Interviewer: The target is a bacterial SseB protein N-terminal domain-containing protein, with this sequence: MGLFNKILNKKQDAQPLMQNNTEDPIENIDGISLLDRHEKGLLDDNSFLRSFGKVKVYYSTPFGDYKDGGSKLFVLPAHNKTAYLPVFTSSARAMEFYEKVGRIGFIIMENSFVSFLTSTKIMNEGNSPIKMGAVIDPGYYGVTIDADILDTVINIMK

The starting minibinder is: MSSLLFLAKNAKLRYRFLRNLLFRQLYRELKALKEAGGMSDERFEELLEEGEELIDEAFEEYSDVDDDDVIFFLLVDVKTGKISIKVSKR

Designer: Every structure and outcome here is a prediction, and none rests on a binding measurement.

Interviewer: What does L5E+G37D do to the starting design?

Designer: It gives a large predicted gain and becomes the current lead. Neither position, 5 in the binder's first helix or 37 in its second, holds a steady contact with the target before or after. Elsewhere, binder Leu26 settles against target Ile107, while binder Leu33 leaves target Met109. The added acidic residues may act indirectly, through overall charge or helix placement, but the contacts don't explain the gain, and neither mutation can be credited alone.

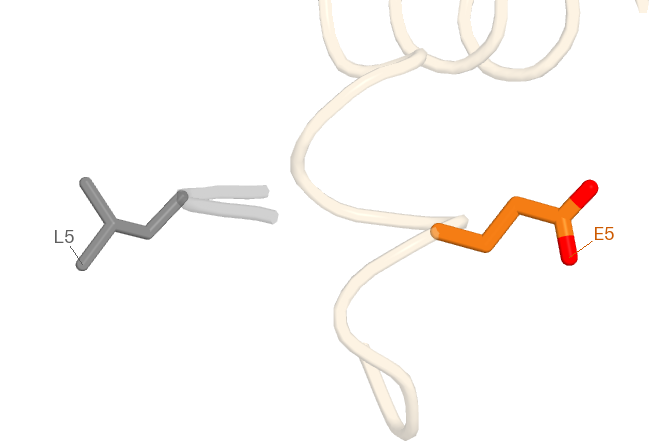
L5E, with no target residue near enough to draw; close-ups show the old side chain in gray, the new one in orange and target residues in blue. Dashes in these pictures mark polar contacts in a single prediction; the text goes by what most predictions agree on, which may be fewer bonds.

Interviewer: What about E29Y, in the second helix?

Designer: That mutant ranks worse than the current lead. Binder Glu29 lies against target Ser60, Thr61, Ile107 and Met109, and hydrogen-bonds to both the backbone and side chain of Thr61. Tyrosine keeps only the Ile107 contact. The pose shifts, and binder Gln25 trades its hydrogen bond to the backbone of target Phe63 for one to Asp65. A bulky ring probably cannot replace the carboxylate that anchors the helix here.

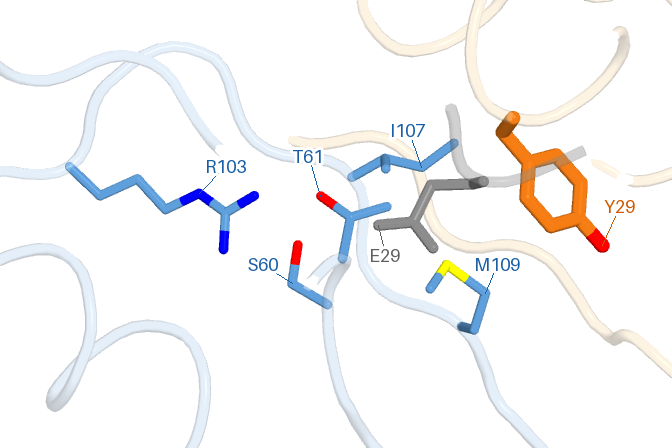
E29Y beside target Ser60, Thr61, Arg103, Ile107 and Met109.

Interviewer: How does F72G+V78S fare?

Designer: It brings a large predicted loss. Phe72, in the binder's first strand, has no steady target contact, and glycine there only grazes target Phe106. In the following loop, Val78 just brushes target Asn111, whereas serine hydrogen-bonds to Asn111 and the Glu110 backbone. Those bonds are not enough, and binder Phe73 also loses touch with target Ser91. Glycine may loosen the strand or strip support from the binder's fold, though this pair can't establish which mutation is responsible.

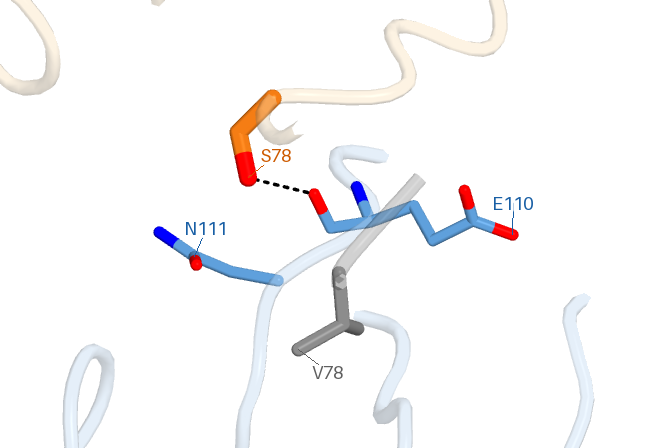
V78S with target Glu110 and Asn111.

Interviewer: And L26E+L74F?

Designer: This ranks far worse. In the current lead, Leu26 from the second helix and Leu74 from the strand both rest against target Ile107, and Leu74 pairs its backbone with target Ile108. The mutant cannot be placed reliably on the target, so its contacts are unknown. A charge beside a hydrophobic residue could be costly, and so could crowding from a larger ring.

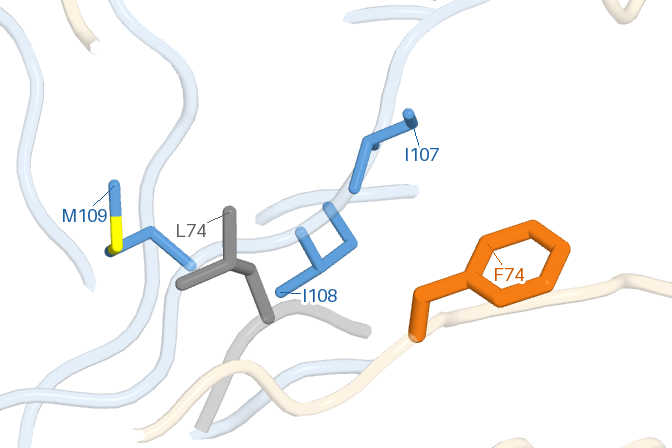
L74F overlaid on the earlier pose, near target Ile107, Ile108 and Met109.

Interviewer: What happens with L75G?

Designer: The modelled interaction gets much weaker. Binder Leu75 only skims target Glu110 in the current lead, although it lies against Tyr58 and Ile108 in the starting design. Glycine makes just a faint contact with Ile108. The position sits between Leu74 and Val76, which pair with the target's backbone, so I suspect that a flexible glycine destabilizes this stretch as well as removing hydrophobic surface.

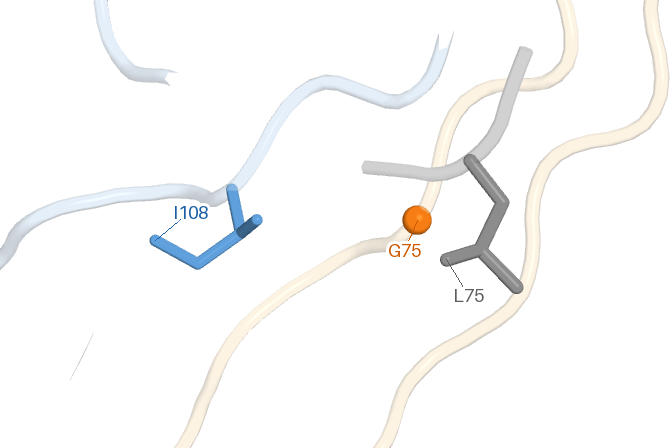
L75G next to target Ile108.

Interviewer: How about K79Y, in the loop after that strand?

Designer: It ranks worse. Binder Lys79 has no steady partner in this lead, while tyrosine reaches target Ser112. Binder Leu33 regains target Met109, but Leu26 loses Ile107. Lysine's charge or flexibility may suit this loop better; the new contact brings no net benefit.

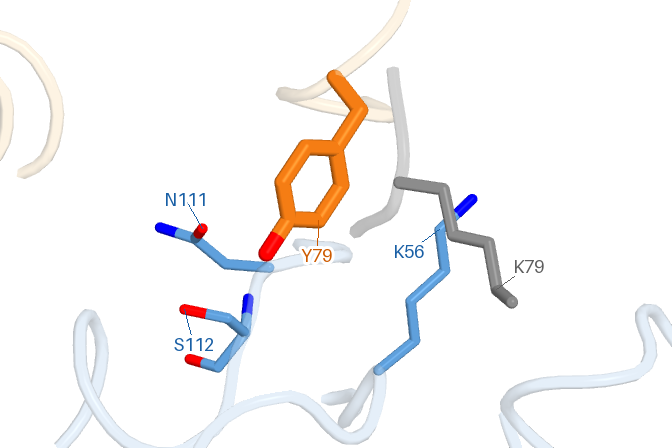
K79Y with target Lys56, Asn111 and Ser112.

Interviewer: What does E29M do?

Designer: The result is a large predicted loss. Methionine is flexible and close to glutamate in size, yet it retains only the contact with target Ile107, giving up the hydrogen bonds to Thr61. The pose moves, and binder Gln25 again loses its bond to the backbone of target Phe63. Together with the tyrosine result, this suggests that position 29 needs glutamate's hydrogen-bond acceptors more than hydrophobic bulk.

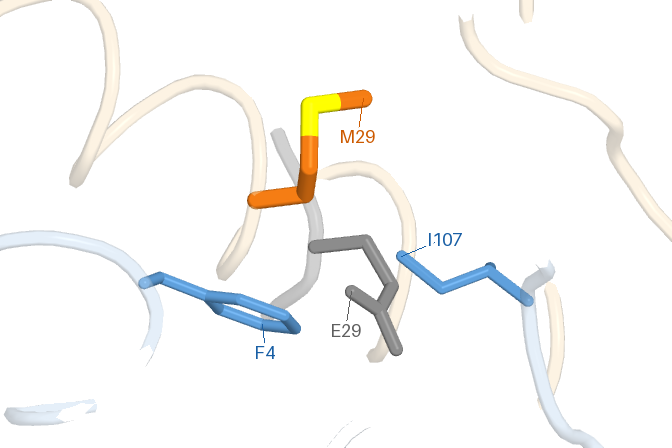
E29M with target Phe4 and Ile107.

Interviewer: And Q25M, one helical turn earlier?

Designer: That mutant ranks far worse. Binder Gln25 lies along target Gly105, Phe106 and Ile107 while hydrogen-bonding to the Phe63 backbone. With methionine, the prediction settles on no dependable arrangement. Methionine has a similar reach but no amide, so the missing hydrogen bond is a likely cause.

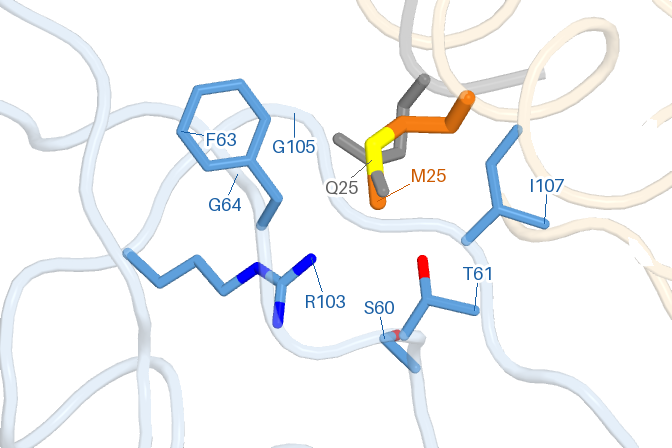
Q25M overlaid on the earlier pose, among target Ser60, Thr61, Phe63, Gly64, Arg103, Gly105 and Ile107.

Interviewer: What comes of F17Y?

Designer: The modelled interaction gets weaker. Phe17, in the binder's second helix, makes only glancing contact with target Ile104, and tyrosine does the same. The added hydroxyl finds no target partner, but the contacts offer no clear explanation for the loss.

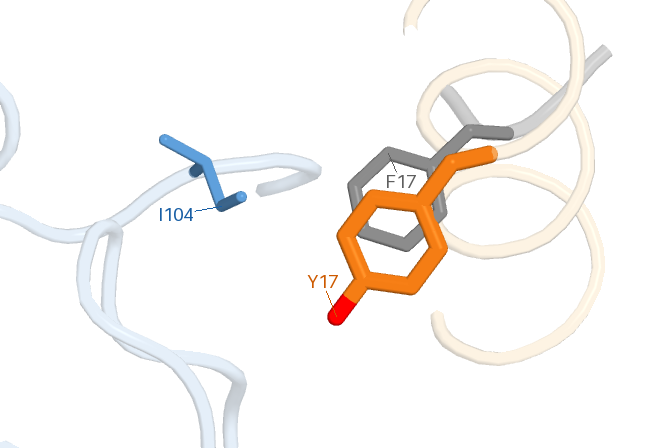
F17Y near target Ile104.

Interviewer: How does L21M+E29K compare with the current lead?

Designer: It ranks far worse, and its placement is too uncertain to interpret. Binder Leu21 normally sits against target Asp65 and Ile104. Lysine at position 29 reverses the charge and cannot accept hydrogen bonds from target Thr61 as glutamate does. That fits the other Glu29 replacements, though a contribution from L21M can't be excluded.

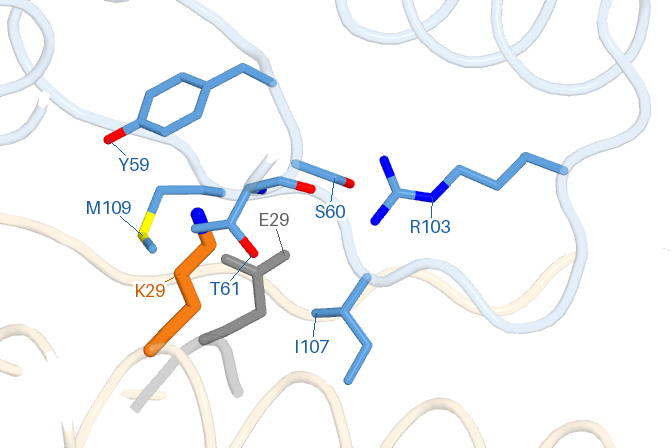
E29K overlaid on the earlier pose, with target Tyr59, Ser60, Thr61, Arg103, Ile107 and Met109.

Interviewer: What about Q25F?

Designer: It produces a large predicted loss, with no trustworthy pose. Phenylalanine cannot make glutamine's hydrogen bond to the backbone of target Phe63, and its ring may crowd the stretch from Gly105 to Ile107. Since slender methionine also fares badly, the polar amide seems to matter beyond size alone.

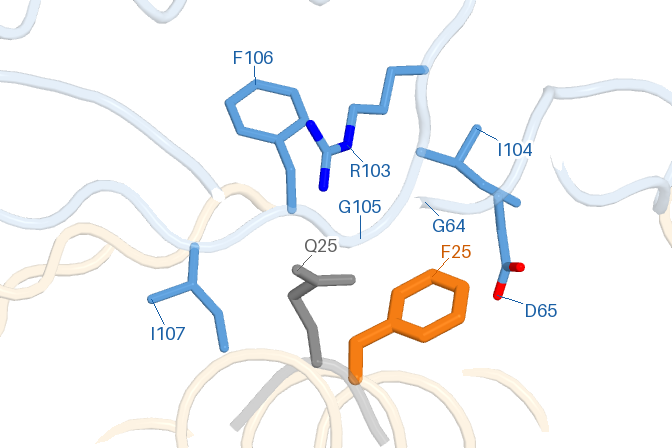
Q25F with target Gly64, Asp65 and Arg103 through Ile107.

Interviewer: What does L22M do?

Designer: It ranks better and becomes the current lead, carrying L5E+G37D along. Leucine and methionine at this second-helix position both lie against target Gly105. Glycine has no side chain and leaves the loop's backbone accessible, so a longer, unbranched methionine may fit that surface more closely. That is an inference, since the contact partner stays the same.

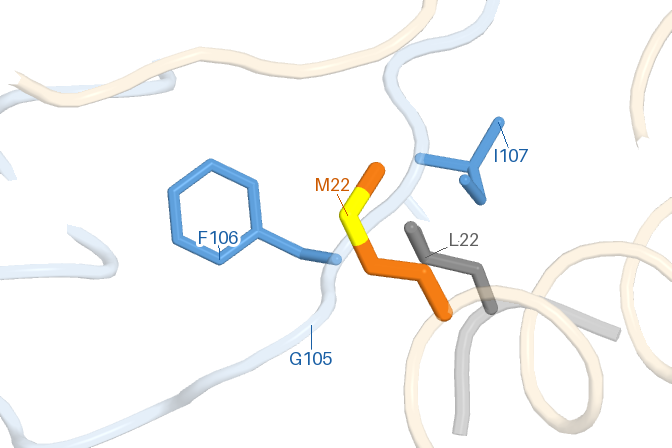
L22M beside target Gly105, Phe106 and Ile107.

Interviewer: And E29M+I71T on that lead?

Designer: The modelled interaction becomes much weaker, and no reliable pose emerges. The mutant removes the carboxylate that bonds to target Thr61. It also puts a smaller, polar threonine in place of binder Ile71, a strand residue touching Met95 and Glu99 on a target helix. E29M alone is already a large loss on the previous lead, so this says little about threonine.

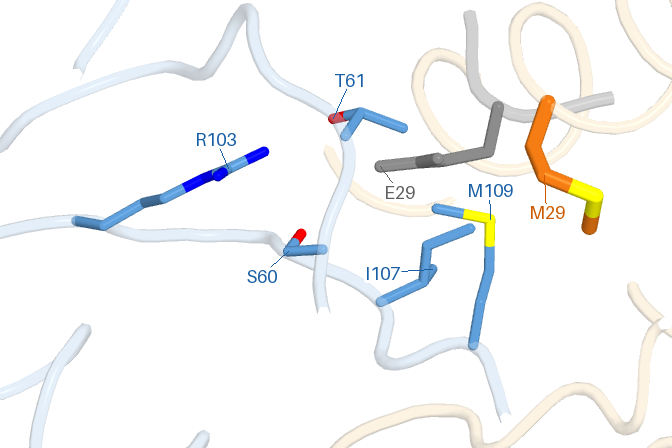
E29M with target Ser60, Thr61, Arg103, Ile107 and Met109.

Interviewer: How does R24Q+I71F turn out?

Designer: It ranks far worse. Binder Arg24, in the second helix, forms a salt bridge with target Asp65, whereas neutral glutamine holds no lasting contact. Phenylalanine at 71 keeps target Met95 but exchanges Glu99 for Phe106. Losing the charge pair is a plausible cause, but the ring's effect can't be separated from it.

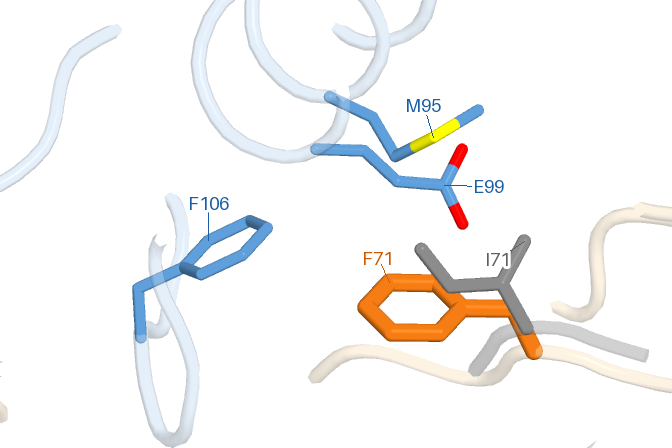
I71F with target Met95, Glu99 and Phe106.

Interviewer: What about L18Y?

Designer: The ranking is essentially unchanged, and the current lead stays. Leu18, in the binder's second helix, just brushes target Ile104, and tyrosine makes fuller contact with it. This spot appears to have room for a ring without rewarding it.

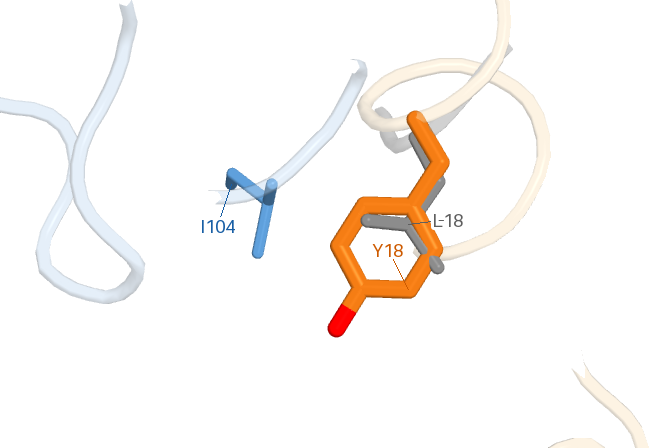
L18Y beside target Ile104.

Interviewer: And K79F?

Designer: That is a large predicted loss. In the current lead, binder Lys79 hydrogen-bonds to target Ser115. Phenylalanine cannot, and it only grazes target Lys54 in a different pose. The lost bond may contribute, but tyrosine also ranks worse on a lead without it, so the broader inference is that this loop prefers a flexible, charged side chain to a ring.

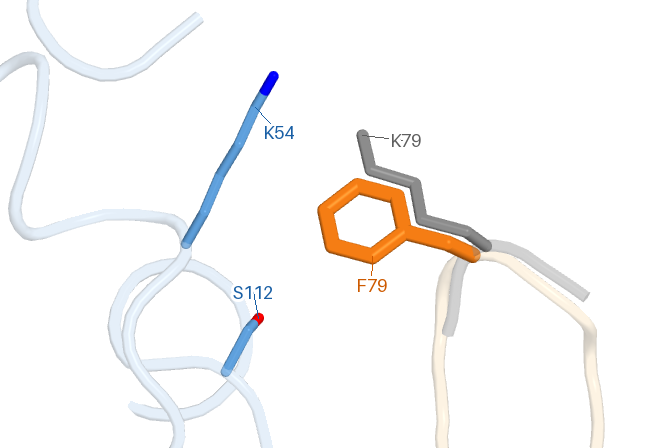
K79F with target Lys54 and Ser112.

Interviewer: What does L26H do?

Designer: It ranks about level with the current lead and is not kept. Histidine preserves the contact that binder Leu26 makes with target Ile107, although binder Gln25 loses touch with Phe106. The position seems to tolerate a somewhat polar ring that can still lie against the isoleucine.

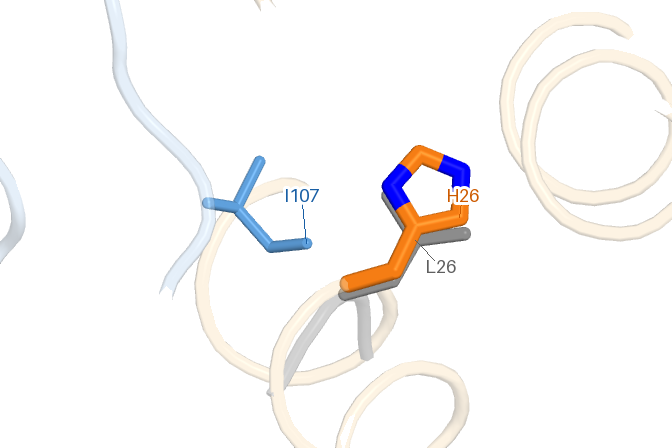
L26H next to target Ile107.

Interviewer: Which design is best overall?

Designer: The one carrying L5E+L22M+G37D, which ranks far better than the start and has a confidently predicted interface. Its sequence is: MSSLEFLAKNAKLRYRFLRNLMFRQLYRELKALKEADGMSDERFEELLEEGEELIDEAFEEYSDVDDDDVIFFLLVDVKTGKISIKVSKR

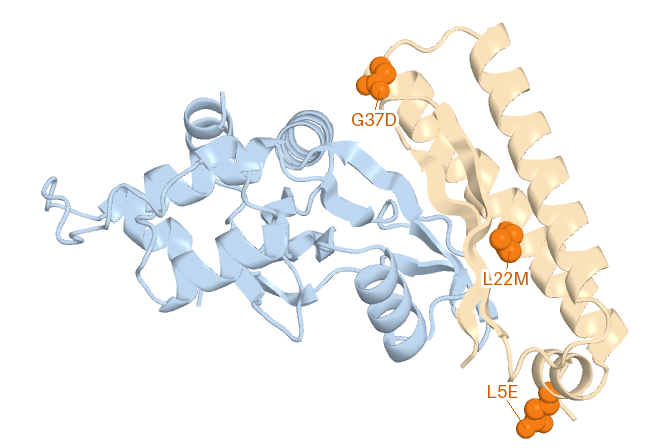
The whole final complex, with the target in pale blue, the binder in pale orange and the side chains that differ from the start as orange spheres.

Interviewer: What does this target want from a binder?

Designer: The predictions favor a helix and a strand working together. On the helix, the clearest preferences are Gln25, bonding to the backbone of target Phe63, and Glu29, bonding to Thr61. Arg24 and Arg28 supply positive charge for target Asp65, though neither is tested alone. Hydrophobic side chains at 21, 22 and 26 cover target Ile104, Gly105 and Ile107, with methionine preferred over leucine at 22 and histidine tolerated at 26.

In the strand and adjoining loop, binder Leu74, Val76 and Val78 pair their backbones with target Ile108 and Glu110, while Ile71, Phe73 and Leu75 offer hydrophobic surface to Met95, Ile108 and Tyr58. Away from the interface, the acidic pair at 5 and 37 is favored for reasons that remain unclear.

The predictions argue against hydrophobic replacements at 25 or 29, glycine at 75, aromatic rings at 79 and tyrosine at 17. They favor preserving the polar anchors and the paired strand over simply adding contacts.